# Fitting a nanobody to a SoxZ domain

How does a binder grip a surface whose polar groups are already well served by water? This site, on a sulphur oxidation protein SoxZ domain-containing protein from Undibacterium, mixes acidic, amide and hydroxyl side chains with nonpolar ones across strands and loops. A binder has to repay the cost of displacing that water through hydrogen bonds and close packing.

Target sequence: MIAVTFKRQNDYLEMTLSIDNPFRDDSAVQAKSGKVNYRNFVQELSVTCNDRVLLSAQFNPGMASHPNLIFRSKHVLKKDNIKVEWLDNSGKTAIENFPVTI

Starting nanobody (VHH): EVQLVESGGGLVQPGGSLTLSCAASGSTSSINWMAWYRQAPGKKRELVAGITKEGITTYMDSVKGRFTISRDNAKNSVYLQMNSLRAEDTAVYYCAARSLTRRGRFKTYWGQGTLVTVSS

Predicted structure:
Amino acid sequence: MIAVTFKRQNDYLEMTLSIDNPFRDDSAVQAKSGKVNYRNFVQELSVTCNDRVLLSAQFNPGMASHPNLIFRSKHVLKKDNIKVEWLDNSGKTAIENFPVTI
Amino acid sequence: EVQLVESGGGLVQPGGSLTLSCAASGSTSSINWMAWYRQAPGKKRELVAGITKEGITTYMDSVKGRFTISRDNAKNSVYLQMNSLRAEDTAVYYCAARSLTRRGRFKTYWGQGTLVTVSS
């Protein structure tokens, strides 16, 4: 699950990207075997607005499962669209859109 | 632009082994995911195995325990070790790479394919 929320400041838009990105199946069976079994997780994402890259991020199993990424732009206006495109560890890609209402 | 060159395909008997290799060239620094797909006649192309830059692997169920994907980041190369081959593994095998473009879009690059035939 990916979400983007907005906070407008005088000079810029502050954006918070929240992601639910658990990396591992932490079952007791897997821990006893010593074998790491990975879930499908987002390994890389890109945030754009009007073909301008606002943020790119990479994720790995050493990171928190529910990160919040805060970033800012002077160029994102009301009625713009924030596009988040991601790639998971199975090679799947997807696009999610977040219209700017403020 | 990324170019992918496969090698290692051929004719092999059931129960045999084969290693596929794929070398990437061009704009390779942005490649974060590499994989092998296969396509048998009359079937759609399917992911066989994938590997991230960090070495995290994904396999289709029917090849788990028989196939191993590995990656050499210094050579920008990916390998597929195929053991205990079966007739149903007969297909054209394609190397694939995914990278993030300068415009923030993911693009998939494909090799031309290498034929693996498993037959007595």

Residues are numbered sequentially along each chain, not by an antibody scheme. All structures and binding effects here are computed, and none is measured. Each trial mutates the best binder so far, called the incumbent, and mutations carry forward only when they improve on it.

## 1. R102->Y/F106->E

In the binder's CDR3, R102 grazes target V53, while F106 lies against target E44, E85, W86, L87 and T93. Is any binding benefit predicted from R102->Y/F106->E?

Result: None. The pair is a large predicted liability, and no reliable pose emerges. Replacing a phenyl ring with a carboxylate beside two target glutamates probably hurts, but the two mutations cannot be judged separately.

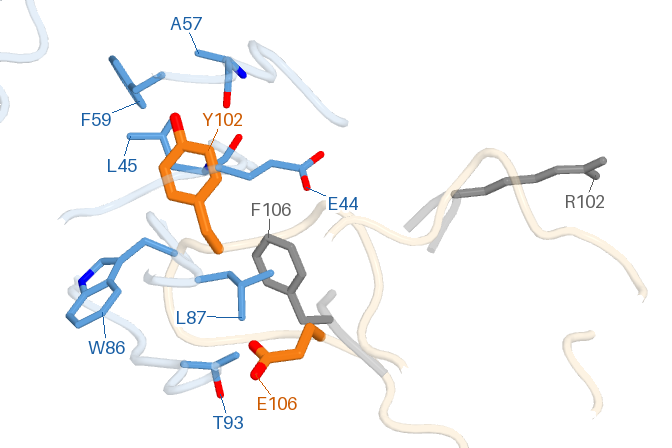
R102->Y/F106->E is laid onto the incumbent's pose near target E44, W86, L87 and T93, with old side chains gray, new ones orange and target residues blue. In every panel, a dashed line is a polar contact in that particular model; the description keeps to bonds found in a majority of the models.

## 2. I56->S/F106->Y

Binder I56, in CDR2, nestles against target loop residues Y38, F41 and P61, while binder F106 covers the strand patch around target L87. Does I56->S/F106->Y improve predicted binding?

Result: No, predicted binding declines sharply, and the variant cannot be placed with confidence. Serine offers less nonpolar surface and tyrosine adds a hydroxyl that needs room, so either could be responsible.

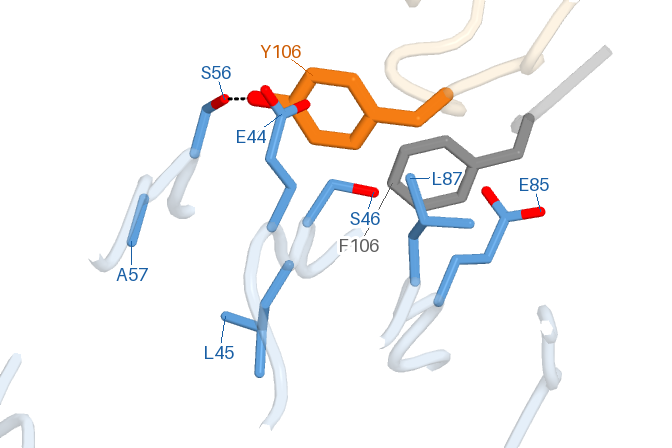
F106->Y is shown with target E44, S46, E85 and L87.

## 3. N32->S

Binder N32, in CDR1, forms a hydrogen bond with target E44. Is the N32->S variant expected to bind less or more avidly than the incumbent?

Result: More avidly, by prediction, and it becomes the incumbent. S32 keeps the bond to target E44 and adds a backbone hydrogen bond to target Q43. Binder F106 gains a backbone hydrogen bond to target E85, although binder L100 loses its packing against target E44. The shorter side chain may let the binder settle closer to the strands.

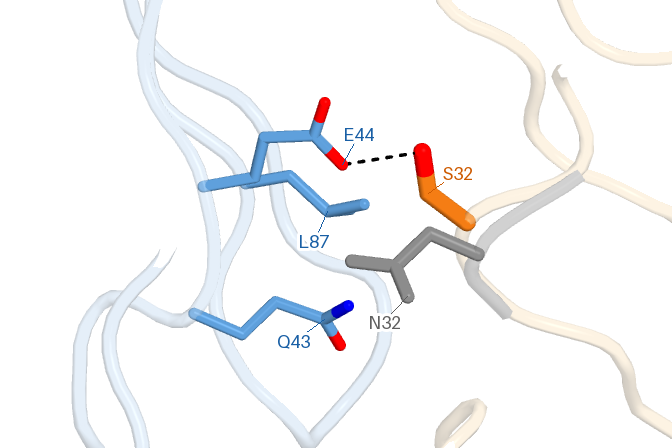
N32->S is shown with target Q43, E44 and L87.

## 4. S32->T/F106->Y

Binder S32 now bonds to target Q43 and E44, and binder F106 combines its ring packing with a backbone bond to target E85. What does S32->T/F106->Y do to the modelled strength of the complex?

Result: It greatly weakens the modelled complex, leaving no dependable pose. The additions are only a methyl and a hydroxyl, which suggests that at least one of these positions has little room to spare.

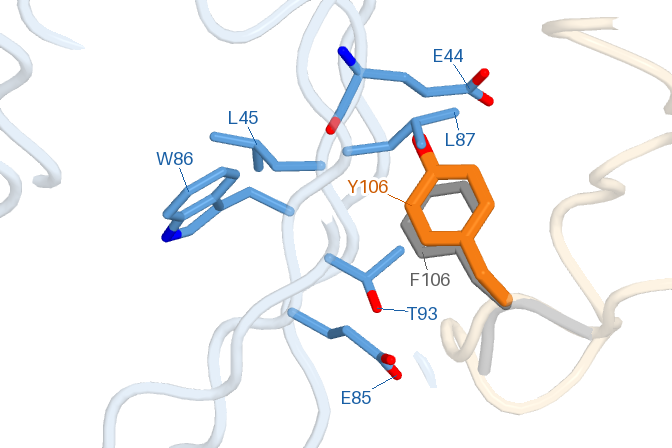
F106->Y is laid onto the incumbent's pose beside target E44, E85, W86, L87 and T93.

## 5. T57->P

Binder T57, in CDR2, makes no lasting contact with the target. If T57->P is introduced, does predicted binding go down?

Result: No, predicted binding goes up, and P57 joins S32 in the incumbent. Proline makes no lasting contact either, so contacts do not explain the gain. Its ring restricts the backbone and may steady the neighbouring binder residues I56 and T58, which do touch the target.

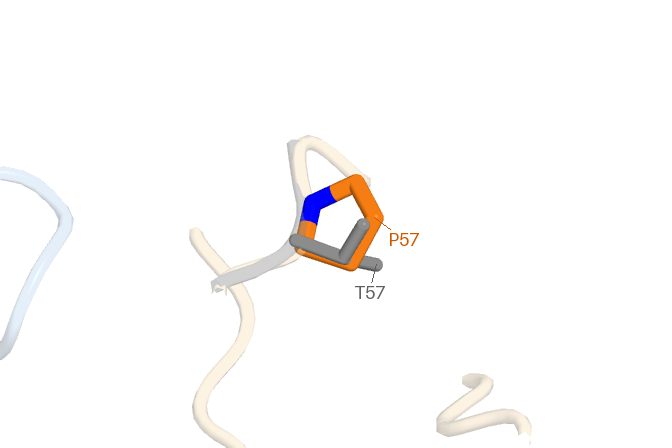
T57->P is shown with no target residue close enough to draw.

## 6. L100->V

Binder L100, in CDR3, rests against target strand residue S46. Does L100->V bring any predicted benefit?

Result: None. It is a serious predicted liability, with no trustworthy pose. Valine is also nonpolar, but it is shorter and branches nearer the backbone, so it may fail to reach the strand or may alter the loop's shape.

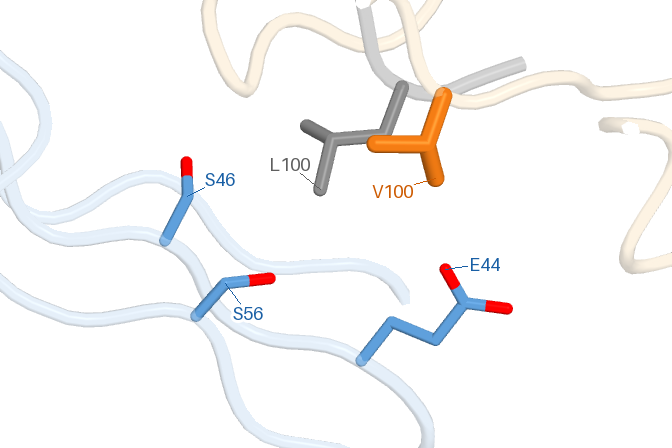
L100->V is shown with target E44, S46 and S56.

## 7. T58->D

Binder T58, in CDR2, hydrogen-bonds to the backbone of target N89 and touches target S90. Compared with the incumbent, does T58->D have better predicted binding?

Result: No, predicted binding falls steeply, and the binder's placement becomes uncertain. Threonine can donate a hydrogen bond, whereas charged aspartate only accepts them and is costly to strip of water. Both differences could count against it at this target loop.

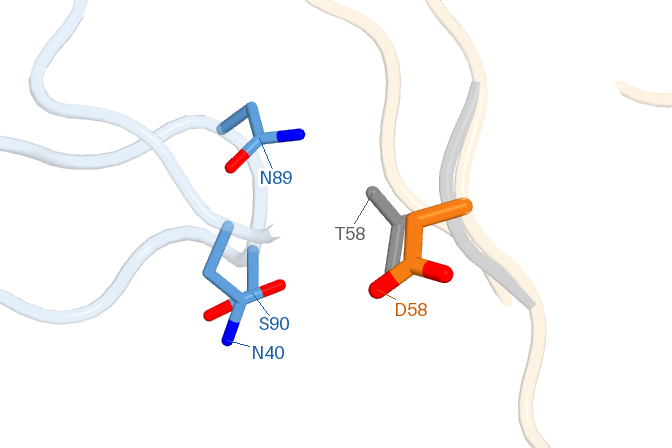
T58->D is laid onto the incumbent's pose near target N40, N89 and S90.

## 8. S32->H

Binder S32 holds target Q43 and E44 through hydrogen bonds. Should the S32->H variant be expected to bind less or more avidly?

Result: Far less avidly, in the prediction, and without a convincing pose. Histidine can form hydrogen bonds too, so bulk is the likelier problem. Among designs differing only here, serine outranks both larger residues, asparagine and histidine.

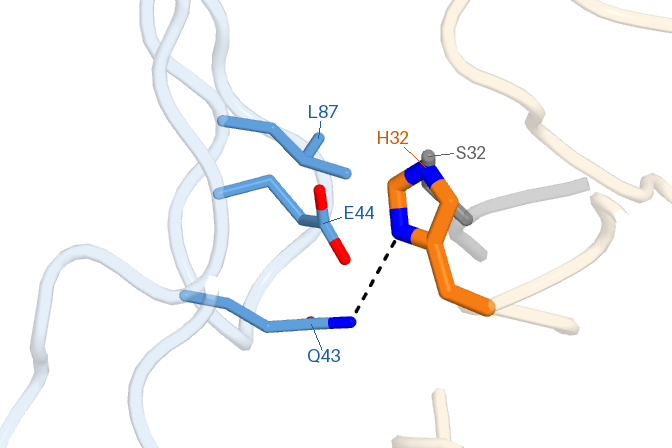
S32->H is shown with target Q43, E44 and L87.

## 9. R98->N

Binder R98, in CDR3, lies along target L87 and G91 and hydrogen-bonds to the backbone of the latter. How does R98->N affect the computed strength of the complex?

Result: It severely weakens the computed complex, and no pose is secure enough to reveal new contacts. Asparagine probably lacks the reach to cover target L87, and it also removes a positive charge from a site with several acidic residues.

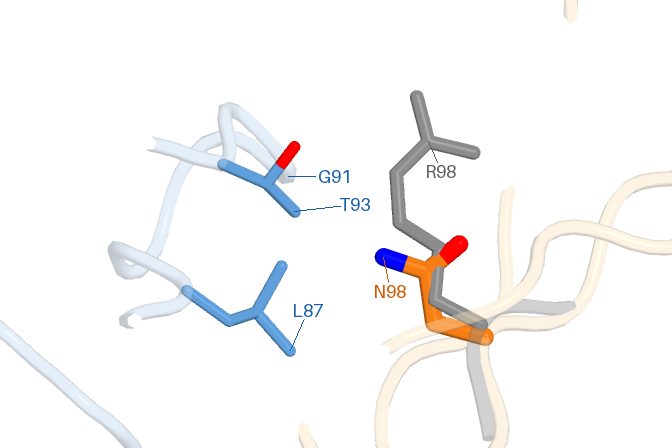
R98->N is shown with target L87, G91 and T93.

## 10. G104->L

Binder G104, in CDR3, uses its backbone to hydrogen-bond with target S46. Does predicted binding drop with G104->L?

Result: Yes, it is predicted to drop a long way, with no reliable pose. Glycine allows close approach and backbone angles that other residues resist. Leucine may crowd the target strand or distort the loop that presents this bond.

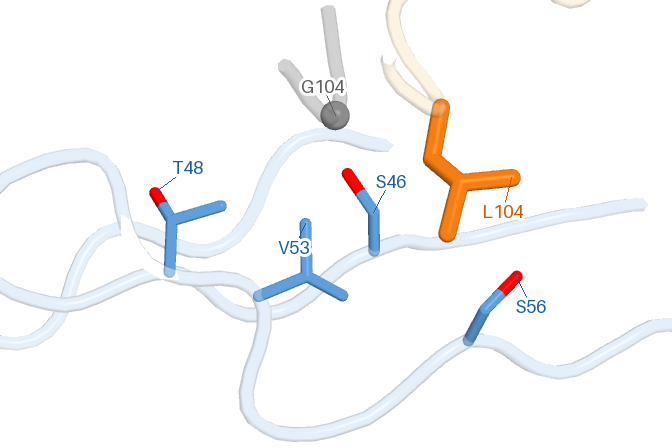
G104->L is shown with target S46, T48, V53 and S56.

## 11. I56->N

Binder I56 sits against the rings of target Y38, F41 and P61. Is there any predicted benefit from I56->N?

Result: None. It carries a heavy predicted cost. N56 still touches target Y38 and P61 but loses F41. Binder W33 and T58 lose their packing against target N89 and S90, respectively, and binder R105 comes near the like charge of target K83. A polar amide seems a poor match for these rings, and the disturbance appears to spread.

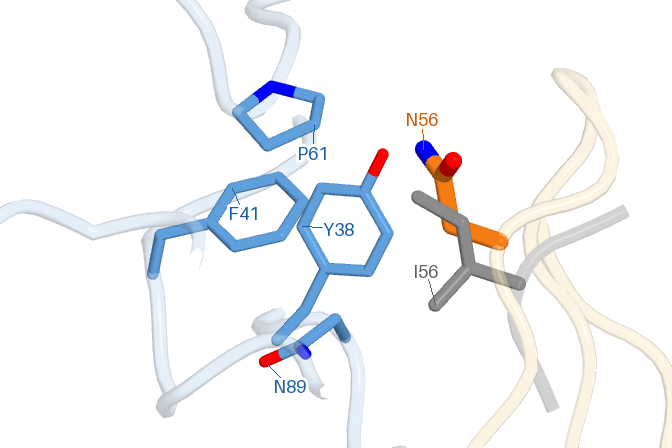
I56->N is shown with target Y38, F41, P61 and N89.

## 12. T52->Y/I56->V

In the binder's CDR2, T52 fits against target Q43 and N89, and I56 meets target Y38, F41 and P61. Does T52->Y/I56->V improve on the incumbent's predicted binding?

Result: No, predicted binding is much poorer, and no clear pose is found. Tyrosine may overfill the space that threonine occupies, while valine trims the nonpolar contact. The trial does not separate these effects.

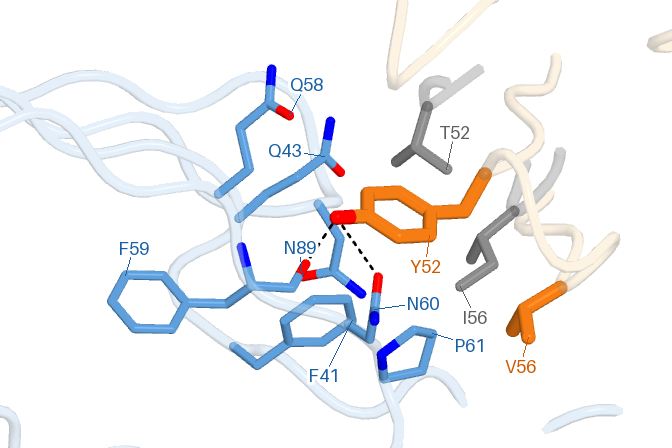
T52->Y/I56->V is shown with target F41, Q43, P61 and N89.

## 13. F106->Y

Binder F106 spans target E44, E85, W86, L87 and T93, with a backbone hydrogen bond to E85. With F106->Y alone, is binding expected to be less or more avid?

Result: Much less avid, by prediction. The pose shifts, and Y106 touches target E44 and Q58, hydrogen-bonding to the latter. Binder R98 gains a salt bridge with target E44, but binder S32 loses its bond to target Q43, and binder W33 trades packing against target N89 and S90 for L87.

The original patch apparently cannot accommodate the hydroxyl, and new polar contacts do not make up for the displacement. This mutation alone could account for trials 2 and 4, leaving its partners there unjudged.

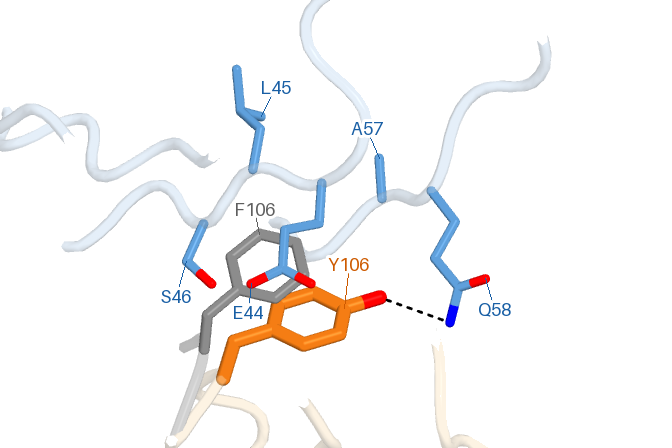
F106->Y is shown with the old binder laid onto the new pose, near target E44, S46 and Q58.

## 14. T52->N/R98->H

Binder T52 contacts target Q43 and N89, while binder R98 covers target L87 and G91 and bonds to the G91 backbone. What does T52->N/R98->H do to the predicted strength of the complex?

Result: It weakens the predicted complex greatly. N52 has no persistent contact, and H98 keeps the packing without the hydrogen bond. Binder S32 loses its bond to target Q43, binder W33 loses its hold on target N89, and binder R105 approaches target K83. Loosening around target Q43 and N89 may explain the decline, but neither mutation can be singled out.

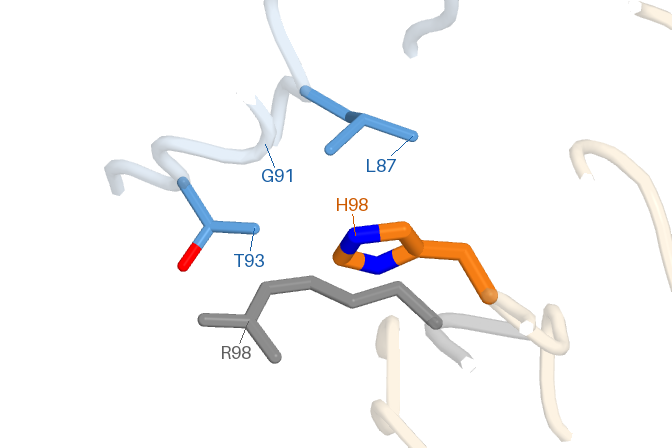
R98->H is shown with target L87, G91 and T93.

## 15. W33->E

Binder W33, in CDR1, lies across target N89, S90 and G91 and hydrogen-bonds to the N89 backbone. If W33->E is introduced, does predicted binding fall?

Result: Yes, predicted binding falls sharply, and no credible pose remains. Glutamate supplies neither the broad face of the indole nor its hydrogen-bond donor, and this target turn probably favors both.

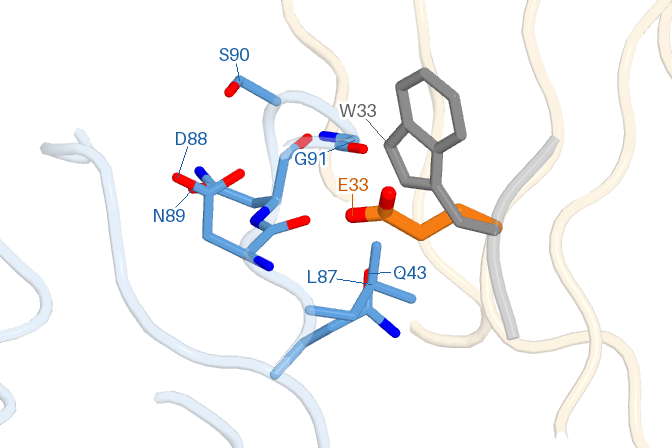
W33->E is laid onto the incumbent's pose beside target Q43, D88, N89, S90 and G91.

## 16. R105->Q

Binder R105, in CDR3, only brushes target E85. Does R105->Q offer any predicted benefit?

Result: No clear benefit or harm is predicted, so the incumbent keeps R105. Q105 lightly touches target K83 and E85, and binder F106 loses its backbone bond to target E85. Position 105 seems peripheral enough to tolerate losing its charge.

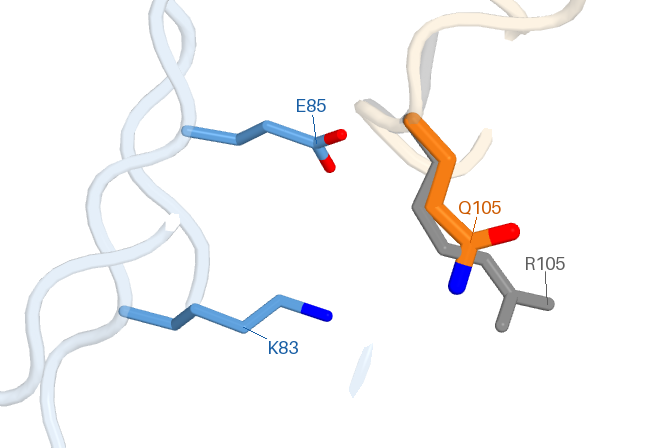
R105->Q is shown with target K83 and E85.

## 17. E54->S/R98->K

Binder E54, in CDR2, leans on target N60, and binder R98 runs along target L87 and G91, bonding to the G91 backbone. Does E54->S/R98->K improve predicted binding?

Result: Yes, predicted binding improves, and both mutations enter the incumbent. S54 only skims target N60, while K98 keeps the packing against target L87 and G91 without the hydrogen bond. These contacts do not explain the gain, and neither mutation is tested alone. Lysine may preserve the useful length and charge, while serine may ease repulsion from an acidic site.

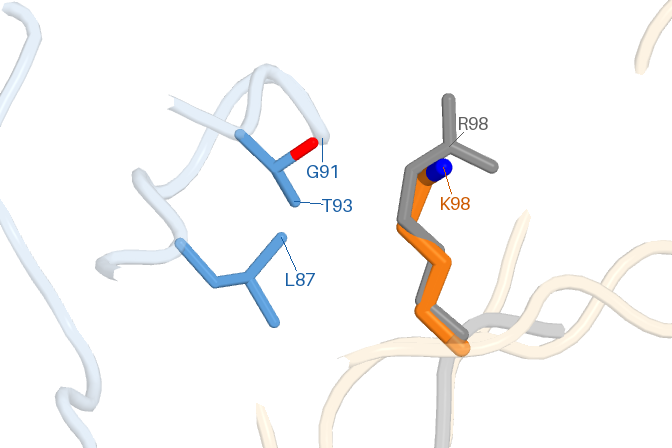
R98->K is shown with target L87, G91 and T93.

## 18. I56->P/G104->D

Binder I56 contacts target Y38, F41 and P61, and the backbone of binder G104 bonds to target S46. Is I56->P/G104->D expected to bind less or more avidly than the incumbent?

Result: Far less avidly, in the prediction, with no settled pose. Proline may reshape CDR2, and aspartate puts bulk and charge where there was no side chain. Either could disrupt the fit.

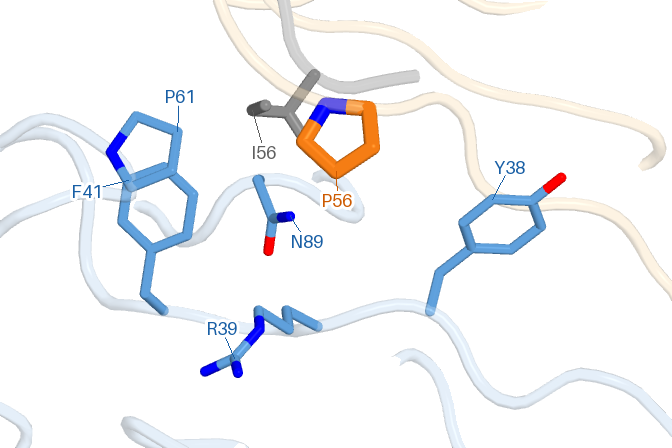
I56->P is shown with target Y38, F41, P61 and N89.

## What the predictions favor

The best design overall carries N32->S/E54->S/T57->P/R98->K. It ranks far above the start in predicted binding, and its interface is modelled with confidence.

Final sequence: EVQLVESGGGLVQPGGSLTLSCAASGSTSSISWMAWYRQAPGKKRELVAGITKSGIPTYMDSVKGRFTISRDNAKNSVYLQMNSLRAEDTAVYYCAAKSLTRRGRFKTYWGQGTLVTVSS

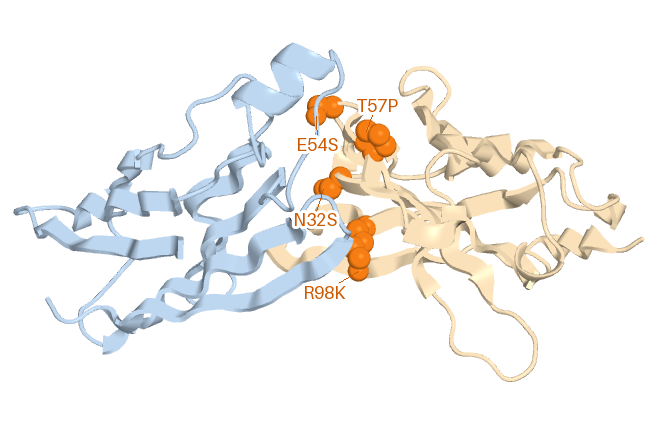
The whole final complex is shown with the target pale blue, the binder pale orange and side chains that differ from the start as orange spheres.

The predictions favor three packing anchors on the binder: phenylalanine at 106 on the strand patch around target L87, tryptophan at 33 across target N89 to G91, and nonpolar isoleucine at 56 against target Y38, F41 and P61.

Around these anchors, they favor small residues that make hydrogen bonds at close range: binder S32 with target Q43 and E44, binder T58 with target N89, and binder G104 with target S46. Binder position 100 appears to need leucine's reach, and position 98 a long, positive side chain over target L87. Proline is favored at binder position 57 despite making no lasting contact. The best design also has compact T52, neutral S54 and a salt bridge from its R103 to target D51, though no trial isolates their contributions.

The predictions argue against bulk at binder positions 32 and 104, acidic residues at 33 and 58, asparagine at 56 or 98, and valine at 100. Chemical similarity is no guarantee of a fit here, since even one added hydroxyl on binder F106 brings a large predicted loss.